Reshaping a nanobody against an IS200-like transposase domain

The target was a transposase IS200-like domain-containing protein from a Spirochaetota bacterium, and the binder was a 117-residue nanobody.

Target sequence: MARKLRVQMPGLTYHITSRCIEWRKMLEEEYFKACFVEILRKAKEKYRFKLIAYCIMDNHIHLVVHTLEDGAPISRIVQYIKARFAEMYNKITGRTGPFWNERYKDSIIEFARDVFHYLLWLLWYLAYNPVRKNLCSDPTQYRYSSIRAYLDEKSDVGVSIDHHEYFMQLGDSFAQRVARFLRYDEAYRKRYSIAGWV

Starting nanobody: QVQLVESGGGLVQAGDSLRLSCAASGRTFDLIFMGWFRQAPGKERERVASIIVRTGRTDYADSVKGRFTISRDNAKRTLYLQMNTLKPEDTAVYYCAALSFDMNLYWGQGTQVTVSS

Residues are numbered sequentially along each chain, not by an antibody scheme. Every structure and binding effect here was computed, and none was measured.

The starting design sat against a largely helical face of the target. In CDR1, D30 formed a salt bridge with target K42, I32 rested on target E38, and F33 met target C35 and I92. CDR2 covered target Y31, A34, E38 and R41, while CDR3 lay across target K42, R84, E87, M88 and K91. Each variant was made from the best design so far, called the parent, and compared with it. Substitutions always refer to the nanobody.

1. The predicted effect of D102N was that binding got neither stronger nor weaker. This CDR3 aspartate only grazed target R84, and asparagine did the same. An acid near an arginine can look valuable, but its charge apparently contributed little here. The parent was kept.

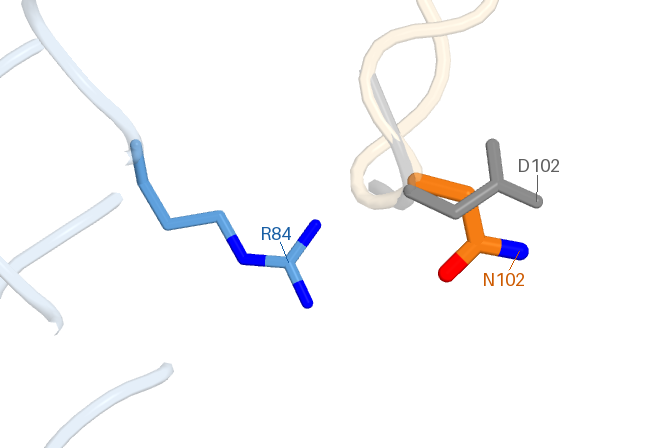
D102N beside target R84, with the old side chain in gray, the new one in orange and target residues in blue. The close-ups each come from a single predicted structure, whose polar contacts are dashed; the description keeps to bonds found in a majority of the models.

2. In simulations of the complex, the I32K, F101D and N104W variant was predicted to bind far less favorably than the parent. I32 in CDR1 had rested on target E38, while in CDR3, F101 had lain against target K42 and N104 had brushed target K91. The new charges looked complementary to E38 and K42, yet no reliable pose emerged. Losing two hydrophobic side chains may have been costly, but no single substitution could be blamed. All three were dropped.

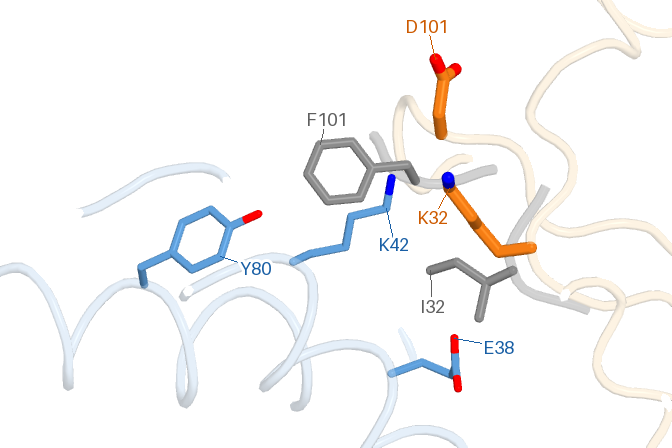
F101D and I32K overlaid on the parent's pose, with target E38, K42 and Y80.

3. The D59E variant was expected to bind the target less avidly than the parent. In CDR2, D59 lay against target Y31, close to the like charge of target E30. The longer glutamate gained a hydrogen bond to target Y144, but gave up the Y31 contact and remained near E30. The new bond presumably did not repay the lost packing, and D59 stayed.

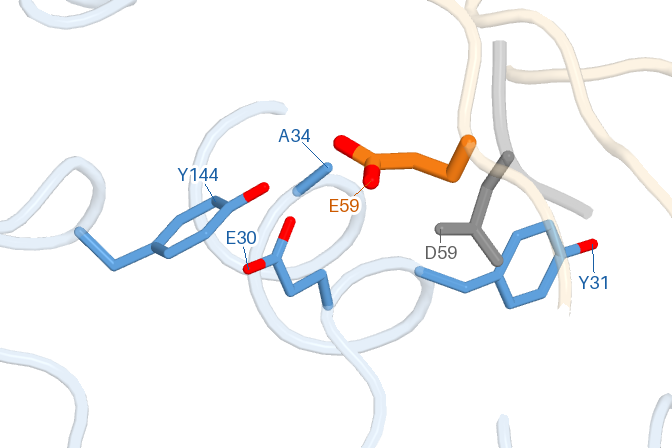
D59E among target E30, Y31, A34 and Y144.

4. The predicted effect of D30E, F33M and R54M together was much weaker binding. In CDR1, D30 had paired with target K42, and F33 had touched target C35 and I92. In CDR2, R54 had lain along target E38 and R41, with a salt bridge to E38 and a hydrogen bond to the target G158 backbone. Methionine cannot replace those polar interactions, which may be part of the explanation, but the variant gave no dependable pose to inspect. It was discarded.

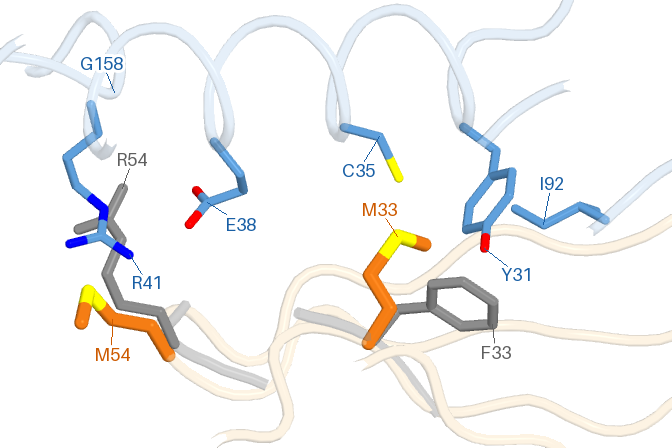
R54M and F33M overlaid on the parent's pose, with target residues including C35, E38, R41, I92 and G158.

5. In simulations, the I32F variant was predicted to bind more favorably than the parent. Isoleucine had reached only target E38, whereas the ring also met target C35, I39 and M88, probably filling a hydrophobic patch that had been underused. Nearby, the nanobody's S50 gained a hydrogen bond to target Y31, I52 picked up target Y31 and C35, and D59 moved away from target E30. In exchange, framework R47 left target Y31 and R54 lost its bond to target G158. This variant became the parent.

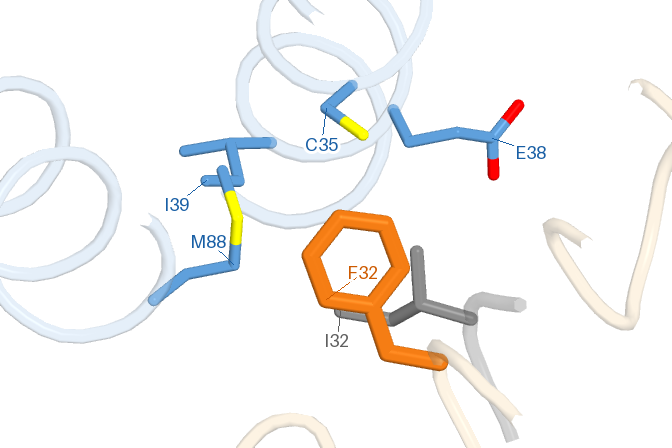
I32F with target C35, E38, I39 and M88.

6. The F33I variant was expected to bind far more avidly than the parent. With F32 next door, the nanobody's F33 now touched only target I92. Isoleucine held that contact and added target M88. One extra contact hardly accounted for so large a gain, and a compact, branched side chain may simply have fitted this spot better than a ring. F33I was carried forward.

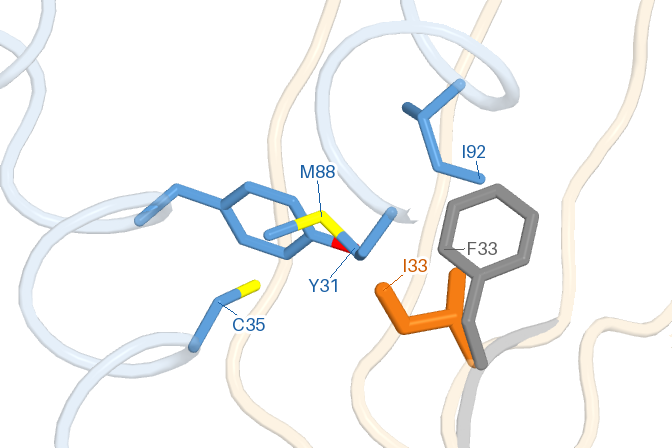
F33I with target Y31, C35, M88 and I92.

7. The computed effect of F101I was that binding got much weaker. The CDR3 phenylalanine had lain across target E38 and K42, and with isoleucine the complex had no convincing pose. Charged side chains have hydrocarbon stems that a flat ring can cover, so the position seemed to need that shape as well as hydrophobicity. F101 stayed.

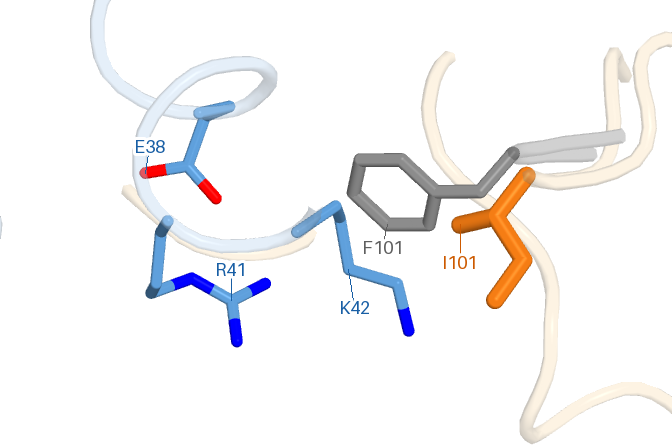
F101I overlaid on the parent's pose, with target E38, R41 and K42.

8. In simulations, the I51N, I52Y and D59Y variant was predicted to bind far less favorably than the parent. In CDR2, I51 had only skimmed target Y31, but I52 had nestled among target Y31, A34, C35 and E38. D59 had touched target Y31 while sitting near the like charge of target E29. No trustworthy pose was found. Two tyrosines may have crowded the surface, or asparagine may have unsettled the loop, and the effects could not be separated. None was kept.

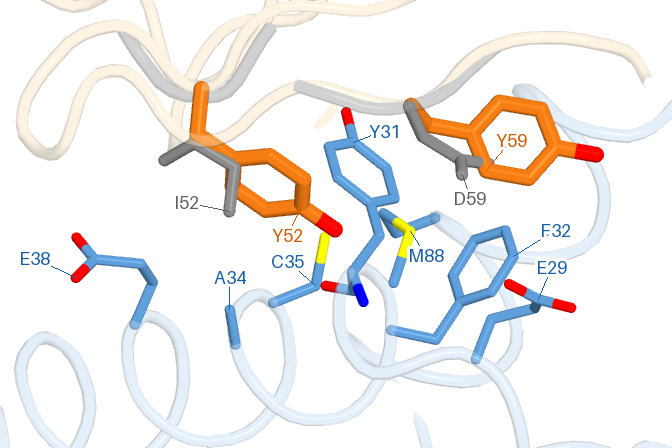
I52Y and D59Y overlaid on the parent's pose, with target residues including E29, Y31, A34, C35 and E38.

9. The L105S variant was expected to bind about as well as the parent. This CDR3 leucine had leaned on target K91, which serine scarcely reached, and the nanobody's L99 also lost contact with target I92. Neither loss registered, suggesting that position 105 bore little of the load. The parent was unchanged.

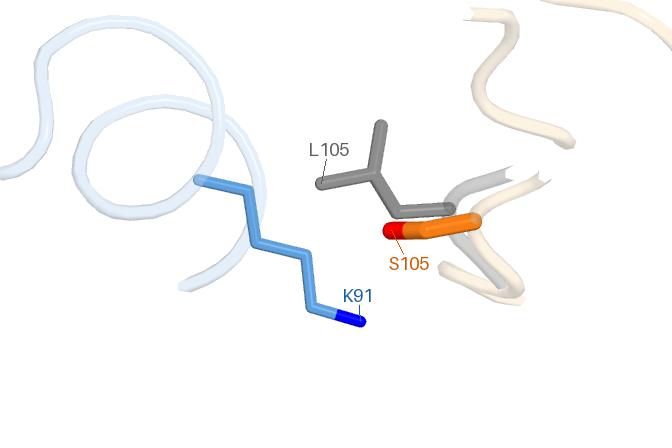
L105S next to target K91.

10. The predicted effect of S50Y was weaker binding. The small CDR2 serine had formed a hydrogen bond with target Y31. Tyrosine instead pressed against target Y31 and I92 and bonded to the I92 backbone, while the nanobody's R47 and L99 both lost their hold on I92. The larger residue appeared to win its contacts at its neighbors' expense, and S50 was retained.

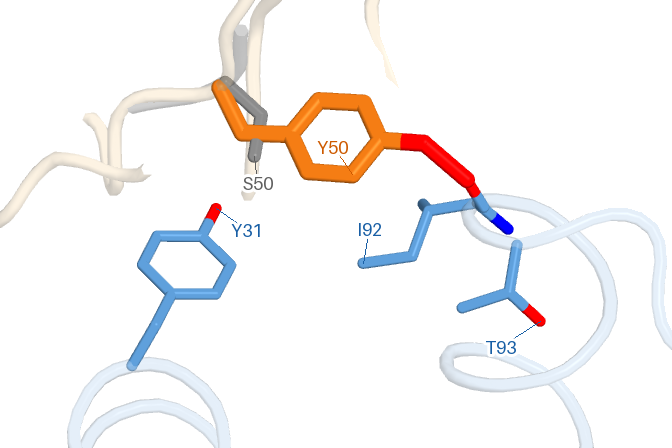
S50Y with target Y31, I92 and T93.

11. In simulations, the F32L variant was predicted to bind as favorably as the parent. Leucine kept target E38 and M88 but no longer reached target C35 or I39, and the nanobody's R54 regained its hydrogen bond to the target G158 backbone. An aromatic ring therefore seemed optional here. Both leucine and phenylalanine reached M88, which the original isoleucine had not, and that may have been what mattered. With no clear gain, F32 stayed.

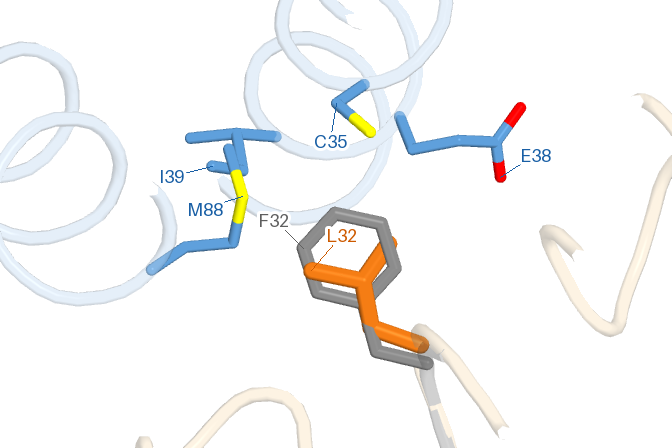
F32L with target C35, E38, I39 and M88.

12. The F101K variant was expected to bind far less avidly than the parent. Where the ring had covered target E38 and K42, lysine left the complex without a reliable pose. It might have paired with E38, but it also brought positive charge toward K42. Taken with F101I, the simplest inference was that the broad ring itself was needed. The substitution was rejected.

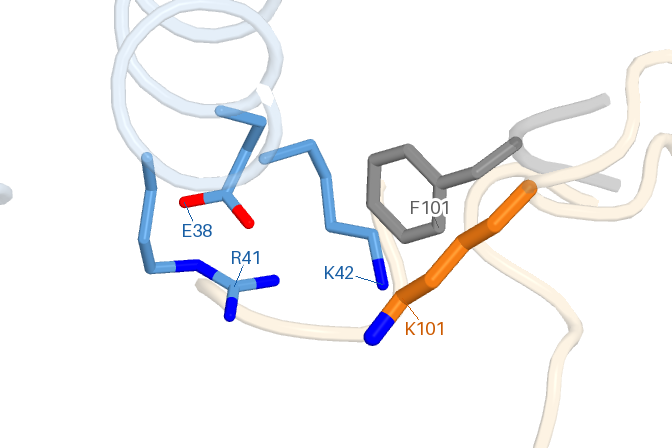
F101K overlaid on the parent's pose, with target E38, R41 and K42.

13. The modelled effect of I33V was that binding stayed about the same. Valine, one carbon shorter, kept target I92 and let go of target M88. This suggested that the earlier gain at position 33 owed more to replacing the ring with a compact, branched residue than to touching M88. I33 remained in the parent.

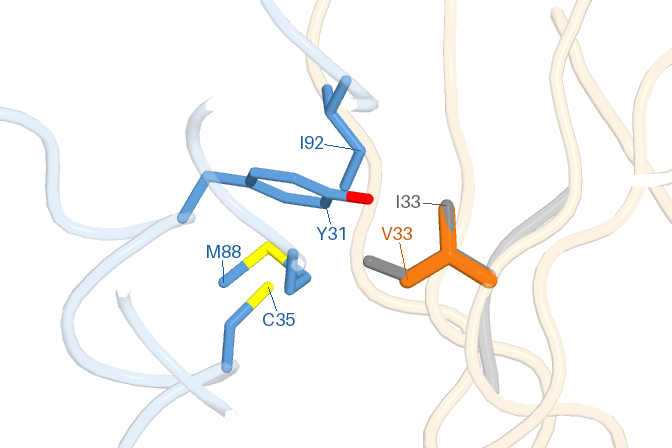
I33V with target Y31, C35, M88 and I92.

14. In simulations, the L99S variant was predicted to bind far less favorably than the parent. This CDR3 leucine had sat against target M88 and I92, whereas serine made no lasting contact with the target. The nanobody's R47 also lost target I92, though S50 gained some packing against target Y31. A small polar residue probably left a gap over the hydrophobic center of the site. L99 was kept.

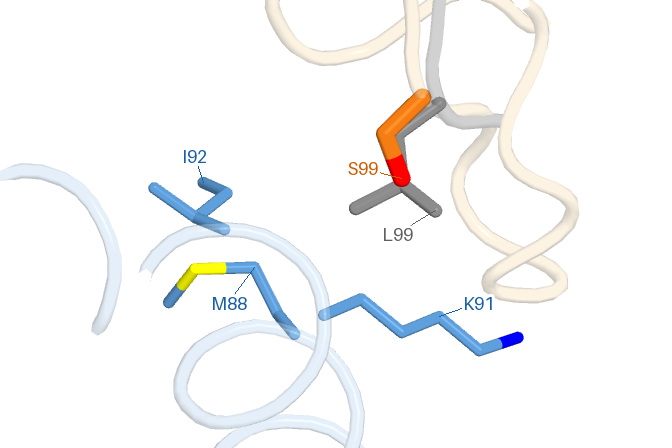
L99S with target M88, K91 and I92.

15. The F32W variant was expected to bind far less avidly than the parent. Phenylalanine had fitted among target C35, E38, I39 and M88, but tryptophan yielded no credible pose. Since leucine and phenylalanine were both accommodated, the double ring probably exceeded the space available. The variant was set aside.

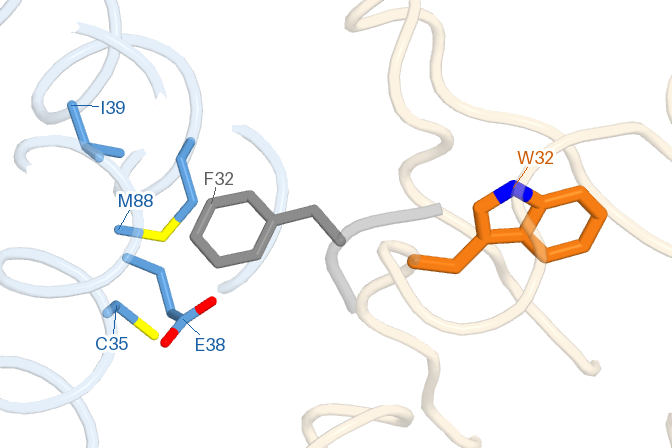
F32W overlaid on the parent's pose, with target C35, E38, I39 and M88.

16. The predicted effect of F32R was much weaker binding. Again no dependable pose remained. Although target E38 offered a possible partner, the phenylalanine's other contacts, target C35, I39 and M88, were nonpolar, and placing a long, charged side chain among them was presumably costly. F32 stayed.

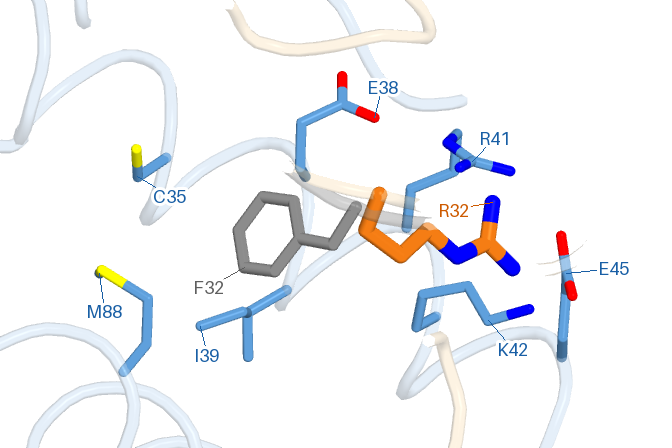
F32R overlaid on the parent's pose, with target residues including C35, E38, I39, K42 and M88.

17. In simulations, the R57I, N104S and L105M variant was predicted to bind more favorably than the parent. In CDR2, R57 had formed a salt bridge with target E30 but sat near the like charge of target R143. Isoleucine gave up both and settled on target Y31 and A34, while the nanobody's R54 recovered its bond to the target G158 backbone. In CDR3, neither residue at 104 held a steady contact, and M105 leaned on target K91 as leucine had. The contacts changed most at 57, making it a plausible source of the gain, but it was never tested alone. All three were carried forward.

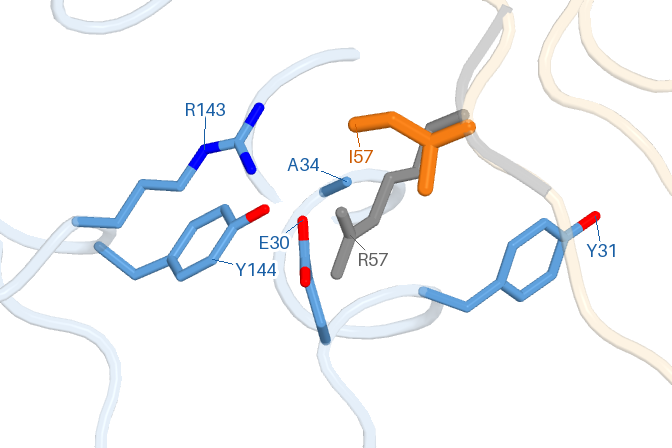
R57I with target E30, Y31, A34, R143 and Y144.

The best design overall was variant 17, carrying I32F, F33I, R57I, N104S and L105M. It had a confidently modelled interface and was predicted to bind far better than the starting nanobody.

Final sequence: QVQLVESGGGLVQAGDSLRLSCAASGRTFDLFIMGWFRQAPGKERERVASIIVRTGITDYADSVKGRFTISRDNAKRTLYLQMNTLKPEDTAVYYCAALSFDMSMYWGQGTQVTVSS

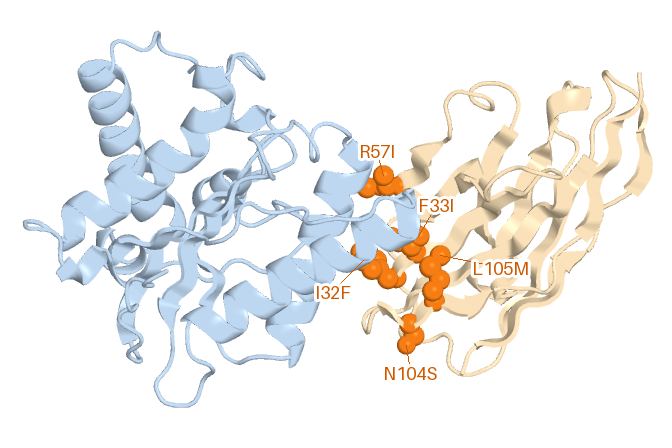
The final complex, with the target in pale blue, the nanobody in pale orange and the side chains that differ from the start as orange spheres.

For this target, the predictions favored well-fitted hydrophobic cover over its C35, I39, M88 and I92. On the nanobody, that meant phenylalanine or leucine at 32, isoleucine or valine at 33, and leucine at 99. They also favored the ring of F101 across target E38 and K42. Around target Y31, the preferred arrangement had a small, hydrogen-bonding S50 and aspartate at 59, alongside I52 and I57, though those two isoleucines were never assessed singly.

The final model also kept the salt bridges from D30 to target K42 and from R54 to target E38, along with M103 against target R84, E87, M88 and K91, but their individual worth was not isolated. Positions 102 and 105 tolerated the changes tried. The predictions argued against excess bulk at 32, 33 and 50, positive charge at 32 or 101, isoleucine at 101, serine at 99 and a longer acid at 59. Despite the many charges on this face of the target, the modelled gains came with better-fitting nonpolar side chains.